Our target is a hemerythrin-like domain-containing protein from a Rhodospirillaceae bacterium. The site is a helical surface that mixes acidic and other polar side chains with a few hydrophobic ones.

Here is the target's sequence: MASKIGFVEWQDSFELGYQPLDDSRRFLVESLNDLSRALGDGDYSEGGRLSLRFINAARRHFAREEDILEVIEFPGREDHKAHHGKLITIAKNLEKLCQDHPDPEDVNRGFLELMNMLLDDVIQGDQDFRDYLPRD

And here is the starting binder, a nanobody: QVQLQESGGGLVQPGGSLRLSCAASGSTSRISTMGWYRQAPGKQRELVAAISRYGFADYADSVKGRFTISRDNAKNTVYLQMNSLKPEDTAVYYCTASEYYRSGEYWGQGTQVTVSS

Computed backbone of the complex, before any changes:
């Protein structure tokens, strides 16, 4: 972490080597960095907007990933689908926390939960299927 | 399976400090969050502090500003620096660890911390 709470610089070691997935994985990490910045500034209206943006991008990315995992018959695909579902639920809760009298402590805890869930997926769990992916 | 080994507990005067350590061994490659719970006599077990492998920490309100959790991922070890200890901090402290993609936690056997005059 080179910056404030919850910022993550994308690193080459995160890459799976499969550009369609890597592009969207990078986008999700950058989206969380934008969200962290807005929440750190106390801008909960922007935090809510960015949470919704993240949810929409994550749904598209997870759908693509899960289709790929099915096609390549990755043994751990159900664990990934379950993790993705929990992550979306956490993101929806964060969006709600940013509405209607936001409590900064609750918002920060919700964001940290979301960040940890994404990093567990992007940095650790996704590497489990790296060797199953198509090569050029 | 993960095994957790706590150390560093003991008897200390109010206002004193202790540093707890907990080393994980076994199948540690999937460990995500590590942390500490405590249980005082006649009370329910409560979260004290937790830290992700990425360095994000959370604390119970009762220990904020006095306790600091830190982690050495290379050693699979979590630390709890406890400063400004109060008699109310007297409890058995349990190390915990969770694995990514799994619910539930591994637990150590606990280490006693006693704060008394």
């Amino acid at each position: 972490m080179a910056s404030k709470i919850g910022f993550v610089e994308w690193q080459d070691s995160f890459e799976l080597g499969y550009q369609p997935l890597d592009d969207s994985r990078r986008f999700l990490v950058e989206s969380l960095n934008d969200l962290s910045r807005a929440l750190g500034d106390g801008d909960y209206s922007e935090g809510g907007r960015l949470s919704l943006r993240f949810i929409n991008a994550a749904r598209r990315h997870f759908a693509r990933e899960e289709d790929i995992l099915e096609v390549i018959e990755f043994p751990g695909r159900e664990d990934h689908k379950a993790h993705h579902g929990k992550l979306i639920t956490i993101a929806k809760n964060l969006e709600k926390l940013c509405q209607d009298h936001p409590d900064p402590e609750d918002v920060n805890r919700g964001f940290l939960e979301l960040m940890n869930m994404l990093l567990d997926d992007v940095i650790q769990g996704d590497q489990d299927f790296r060797d199953y992916l198509p090569r050029d | 399976q993960v095994q957790l080994q706590e150390s560093g507990g003991g008897l200390v005067q109010p206002g004193g400090s202790l540093r707890l350590s907990c080393a994980a061994s076994g199948s540690t490659s999937r460990i995500s969050t590590m942390g500490w719970y405590r249980q005082a006599p006649g009370k329910q077990r409560e979260l004290v502090a937790a830290i992700s492998r990425y360095g994000f920490a959370d604390y119970a309100d009762s220990v904020k500003g006095r306790f600091t959790i830190s982690r050495d991922n290379a050693k699979n070890t979590v630390y709890l620096q406890m400063n400004s200890l109060k008699p109310e901090d007297t409890a058995v402290y349990y190390c915990t660890a969770s694995e990514y993609y799994r619910s539930g936690e591994y637990w150590g056997q606990g280490t006693q911390v006693t704060v008394s005059s």

Nobody has measured binding here: every structure and outcome comes from a computer prediction. Numbering is sequential along each chain, with no antibody scheme.

At the start, the binder's CDR1 reaches Asp120 and Asp128 on the target, CDR2 lies along the stretch from Arg109 to Gln124, and CDR3 extends to His80 and His83. We compare each step with the best design so far, which I call the reference. Swaps always name binder residues.

We begin with S32K/Y100R. Ser32, in CDR1, hydrogen-bonds to the target's Asp120, while Tyr100, in CDR3, rests against Asp120, Gln124 and Gly125. The pair is inferior by the score, and we discard it. No reliable pose emerges, so adding positive charge near an aspartate is apparently not enough.

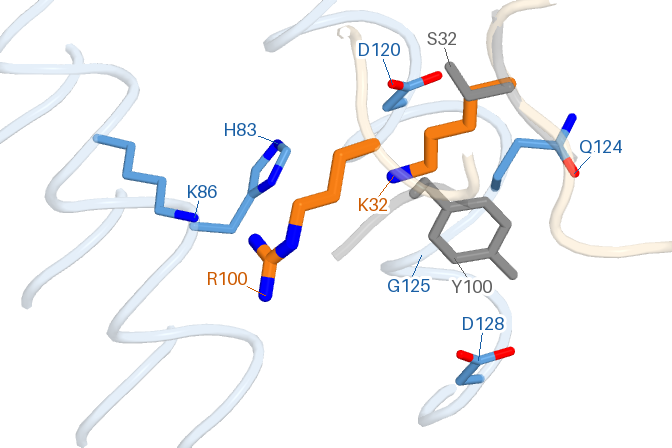
S32K/Y100R overlaid on the earlier pose near Asp120 and Gln124, with old side chains gray, new ones orange and target residues blue. Throughout, dashed lines are the polar contacts of just the one model drawn; a bond that most other predictions lack is treated as absent in the text.

Next comes S52K/Y100R. Ser52, in CDR2, hydrogen-bonds to the target's Asn116, and Tyr100 sits as before. This combination is predicted to improve binding and becomes the reference. Lys52 only grazes Asn116, but Arg100 forms a salt bridge with Asp120. The pose shifts: the binder's Arg53 leaves Gln124 for its own salt bridge with Asp120, and Tyr54 trades hydrogen bonds to the target backbone for one from its own backbone to Asn116. Charge pairing around Asp120 plausibly helps, though neither swap can take sole credit.

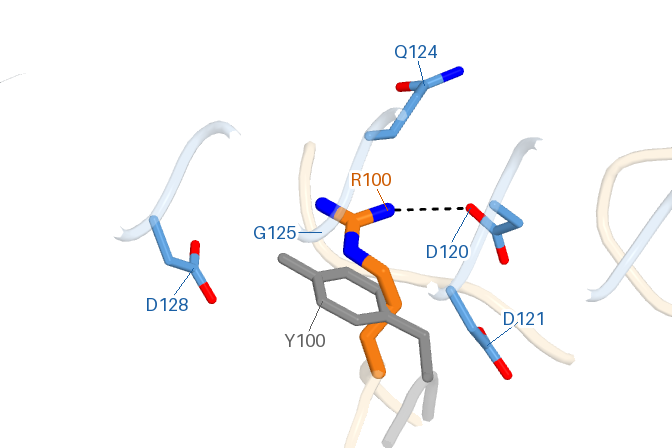
Y100R beside the target's Asp120, Asp121 and Gln124.

Now consider Y54F/R100Y. Tyr54, in CDR2, lies against the target's Asn116, Leu119 and Asp120 and hydrogen-bonds to Gln124, while Arg100 pairs with Asp120. By the model, this variant is far less likely to bind, so the reference stays. Its placement is uncertain. Losing the hydroxyl, the salt bridge or both could be responsible.

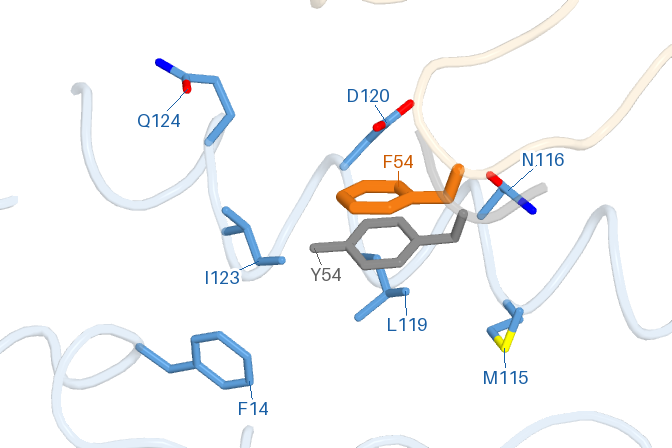
Y54F among the target's Met115, Asn116, Leu119 and Gln124.

Y54D/G55S changes that tyrosine and its neighbor Gly55, both of which hydrogen-bond to the target's Asn116 through their backbones. These swaps are predicted to diminish binding greatly and are dropped. The model cannot settle on a pose. Aspartate would replace a packing ring with negative charge near Asp120, and serine may restrict a turn that glycine allows.

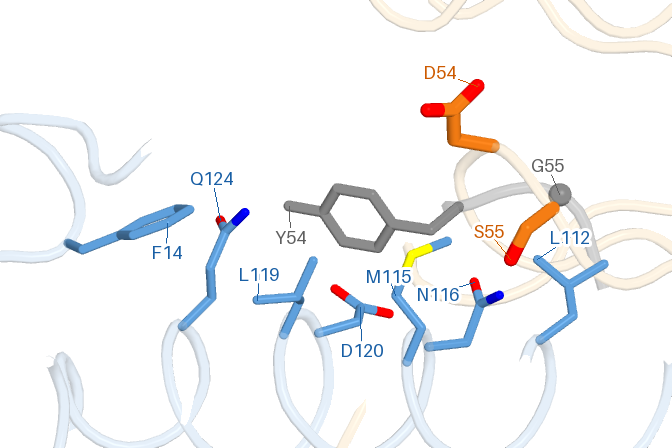
Y54D/G55S overlaid on the earlier pose near Asn116, Leu119 and Asp120.

Then we take S32K alone, replacing the serine that hydrogen-bonds to the target's Asp120. It is far inferior by the score, and serine stays. With no dependable pose, I can only infer that lysine is too long here, or that its charge is unwelcome with the binder's Arg53 and Arg100 already at Asp120.

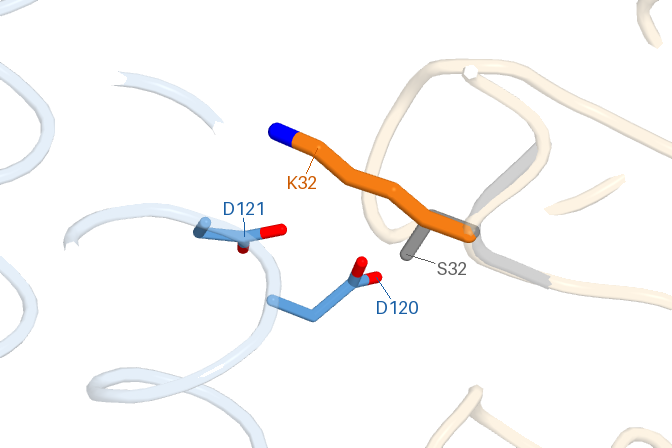
S32K overlaid on the earlier pose beside Asp120 and Asp121.

F56L takes us back to CDR2, where Phe56 packs against the target's Arg109, Leu112, Glu113 and Asn116. The swap is predicted to boost binding, and we carry it forward. Leucine keeps those partners except Asn116, and the binder's Tyr54 gains contact with Met115. Meanwhile Ser32 loses its hydrogen bond and Tyr101 leaves His80. Perhaps the smaller hydrophobic side chain lets the loop sit more comfortably against the helix.

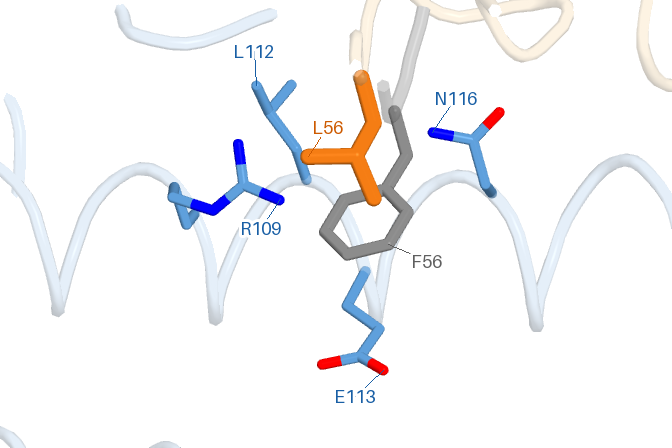
F56L facing the target's Arg109, Leu112, Glu113 and Asn116.

Our next step is K52S/Y101Q. Lys52 now packs on the target's Asn116. Tyr101, in CDR3, touches His83, Asp121 and Gly125 and hydrogen-bonds to the backbone of Asp121. The model rates this pair much less likely to bind, and we keep neither swap. It finds no convincing pose. Both replacements are smaller, so packing may be lost in either loop.

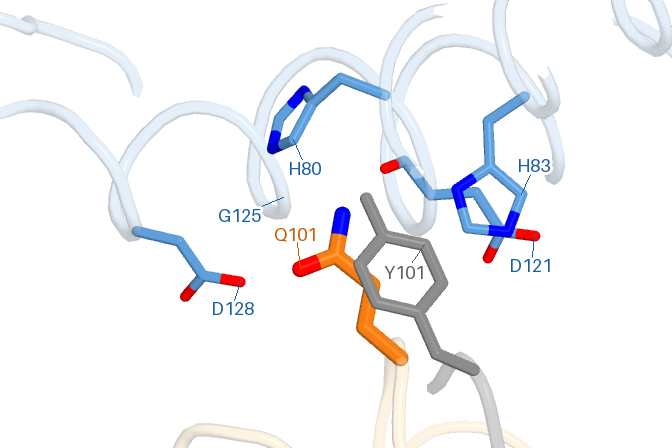
Y101Q overlaid on the earlier pose near His80, His83 and Asp121.

What about R30I? Arg30, in CDR1, makes a salt bridge with the target's Asp128. The swap is predicted to impair binding severely, so arginine remains. The pose becomes unreliable. Isoleucine cannot pair with a carboxylate, which suggests that this salt bridge helps anchor the binder.

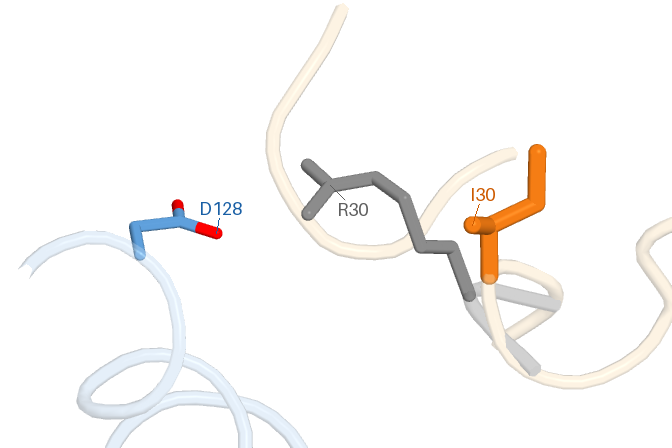
R30I overlaid on the earlier pose opposite Asp128.

With Y101R we revisit the tyrosine lying against the target's His83, Asp121 and Gly125. This design is superior by the score and takes over as the reference. Arg101 forms salt bridges with Asp79 and Asp121, and both packs against and hydrogen-bonds to His80 and His83. The binder's Ser32 regains its bond to Asp120, and Arg100 adds one to that residue's backbone. Arginine probably suits this patch because its flat, charged tip can pair with acids while lying against histidine rings.

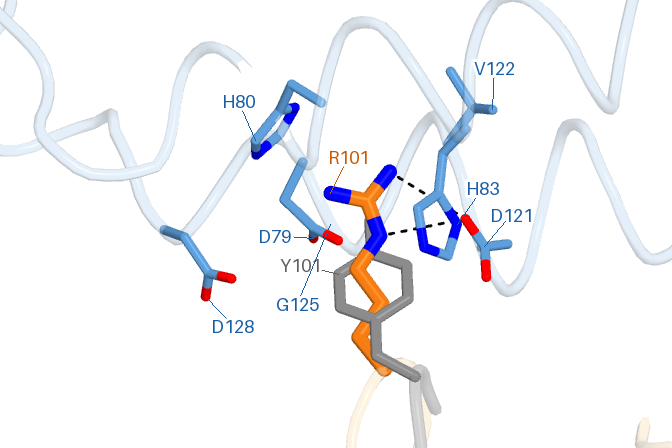
Y101R amid the target's Asp79, His80, His83 and Asp121.

R30T/L56H alters both the arginine paired with the target's Asp128 and the leucine resting on Arg109, Leu112 and Glu113. Binding is predicted to diminish sharply, and the reference holds. No trustworthy pose appears. Threonine gives up the charge, as isoleucine did, but a polar ring at position 56 could also contribute.

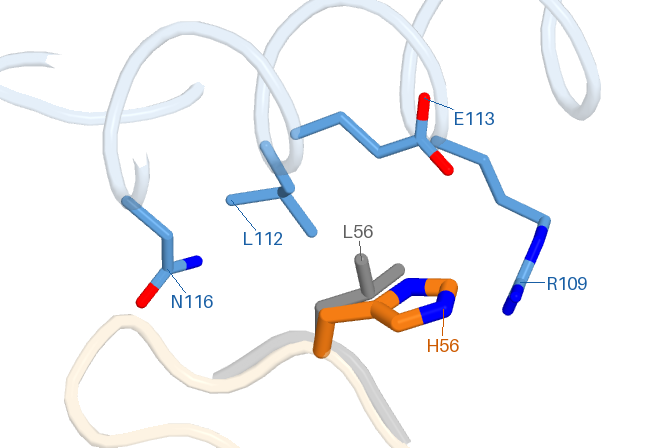
L56H overlaid on the earlier pose near Arg109, Leu112 and Glu113.

We return to S32K, now with Leu56 and Arg101 in place and Ser32 again bonded to the target's Asp120. Here the variant is far less likely to bind, by the model, and is set aside. Again it has no settled pose, so the intervening swaps do not seem to have made lysine acceptable.

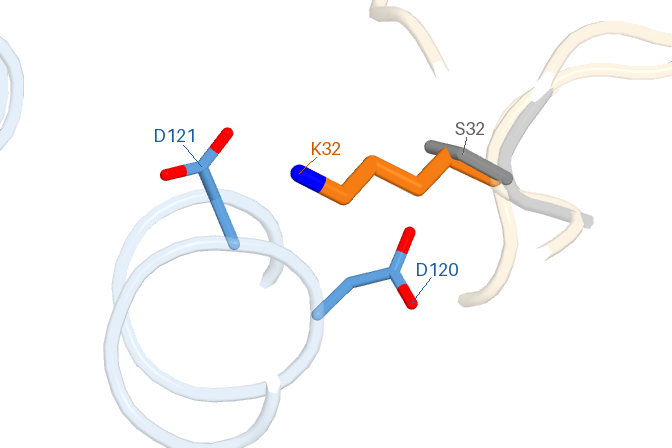
S32K overlaid on the earlier pose next to Asp120 and Asp121.

S32Q puts a neutral amide in place of that same serine and its hydrogen bond to Asp120. It is predicted to impair binding, so we keep serine. Glutamine touches Asp120 without hydrogen-bonding. The binder's Arg101 loses its bond to His80 and its packing on Asp121, although it gains a bond to the Asp121 backbone. Since lysine and glutamine both fall short, length is a likely shared problem.

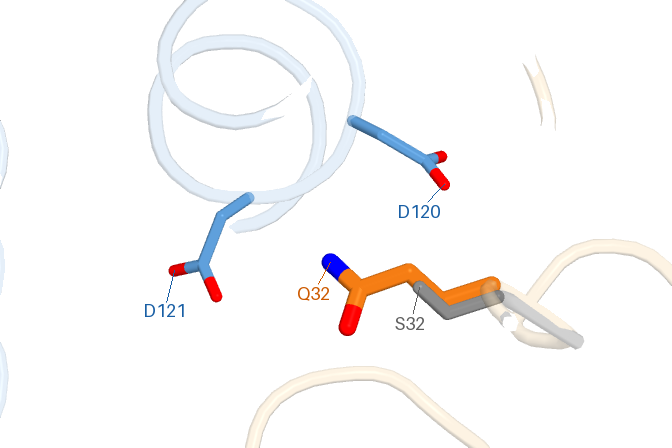
S32Q beside the target's Asp120 and Asp121.

Now take A57T/R101G. Ala57, in CDR2, hydrogen-bonds through its backbone to the target's Arg109, and Arg101 engages the aspartates and histidines we just met. By the score this pair is far inferior, and it goes no further. Thr57 preserves the backbone bond, but Gly101 makes no lasting contact. The binder's Ser32 also loses its hydrogen bond to Asp120, and Arg100 its salt bridge. That points toward the missing arginine, although threonine is not tested separately.

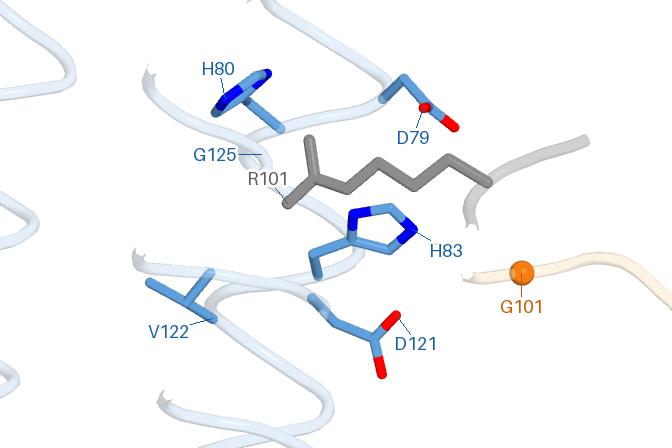
R101G near the target's Asp79, His80, His83 and Asp121.

K52H replaces the lysine that leans on the target's Asn116. The model predicts greatly impaired binding, and lysine stays. There is no firm pose to inspect, and such a modest contact hardly explains the size of the effect. A rigid, mostly neutral ring may simply substitute poorly for a flexible, charged chain.

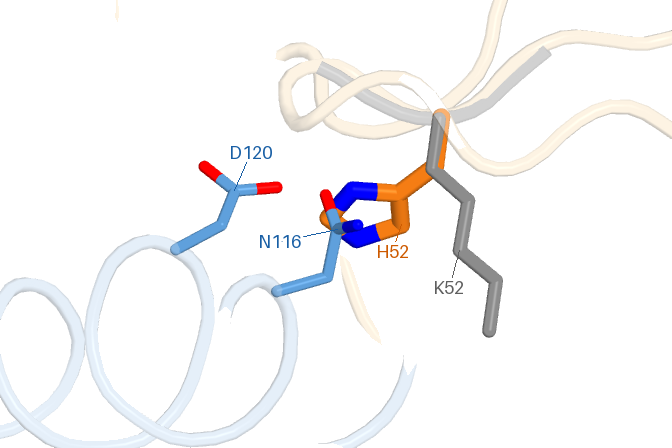
K52H overlaid on the earlier pose near Asn116 and Asp120.

Y54G removes the side chain that now covers the target's Met115, Asn116, Leu119 and Asp120. This design comes out far less likely to bind in the model, and we retain tyrosine. The complex is no longer predicted with confidence. Glycine would leave the hydrophobic Met115 and Leu119 uncovered and could also loosen the loop.

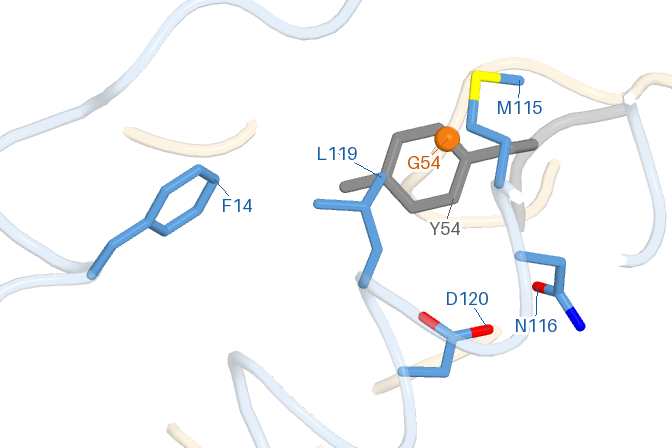
Y54G against the target's Met115, Asn116, Leu119 and Asp120.

S32K/A57T combines swaps at the serine bonded to the target's Asp120 and the alanine whose backbone meets Arg109. Together they are predicted to diminish binding heavily, leaving the reference unchanged. No clear pose results. Lys32 alone behaves the same way, so we learn little about threonine.

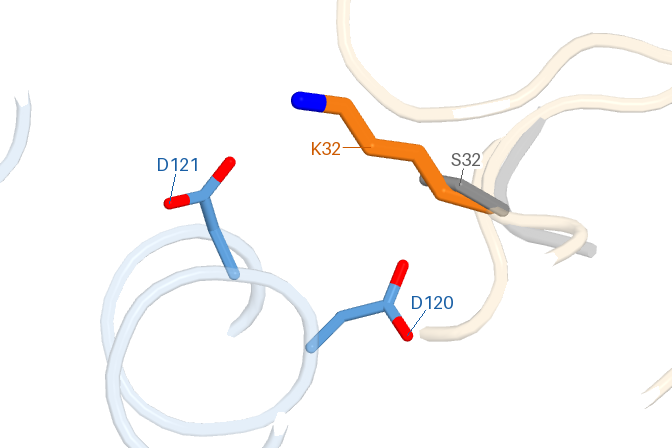
S32K overlaid on the earlier pose, with the target's Asp120 and Asp121.

L56F restores the original ring where leucine packs on the target's Arg109, Leu112 and Glu113. The reversion is far inferior by the score, so leucine stands. Phenylalanine keeps those contacts and adds Asn116, while the binder's Arg101 gains a bond to the Asp121 backbone. The contacts do not explain the drop, but it agrees with the earlier preference for leucine.

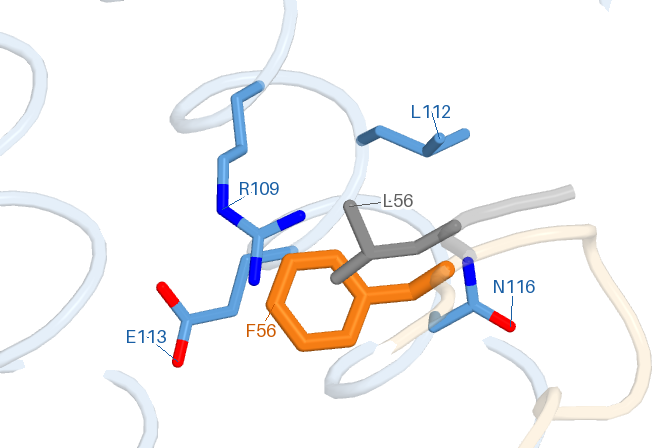
L56F beside the target's Arg109, Leu112, Glu113 and Asn116.

L56R puts a positive charge on that same patch of Arg109, Leu112 and Glu113. It is predicted to impair binding badly and is not adopted. The model offers no secure pose. Glu113 might seem an inviting partner, but arginine could be repelled by Arg109 and, like phenylalanine, may be too large.

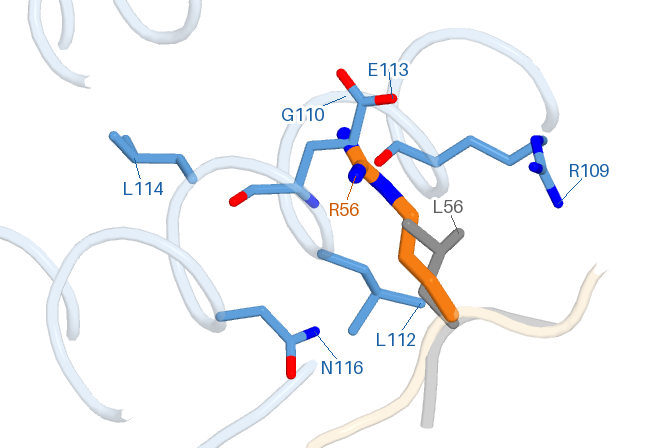
L56R overlaid on the earlier pose near Arg109, Leu112 and Glu113.

The best design overall therefore carries S52K/F56L/Y100R/Y101R. It is far superior to the start by the score, and its interface is predicted with confidence.

Here is its sequence: QVQLQESGGGLVQPGGSLRLSCAASGSTSRISTMGWYRQAPGKQRELVAAIKRYGLADYADSVKGRFTISRDNAKNTVYLQMNSLKPEDTAVYYCTASERRRSGEYWGQGTQVTVSS

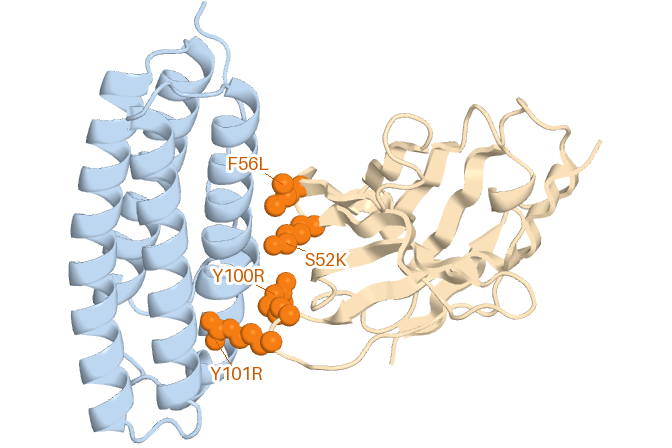
The whole final complex, with the target pale blue, the binder pale orange and side chains that differ from the start as orange spheres.

So what does this target want? The predictions favor binder arginines facing its aspartates: Arg30 at Asp128, Arg53 and Arg100 at Asp120, and Arg101 between Asp79 and Asp121, against the histidines. Single swaps support positions 30 and 101 most directly. In CDR2, they favor lysine at 52, tyrosine at 54 over the target's Met115 and Leu119, and a medium-sized hydrophobic leucine at 56 against Leu112. The binder's Asp58 and the backbone of Ala57 hold the target's Arg109, and position 32 does best with a small serine.

The things to avoid, by these predictions, are long side chains at 32, histidine at 52, stripping the ring from 54, phenylalanine or arginine at 56, and removing the charge at 30 or 101. Positive charge appears to pay only where it has both an acidic partner and room to fit.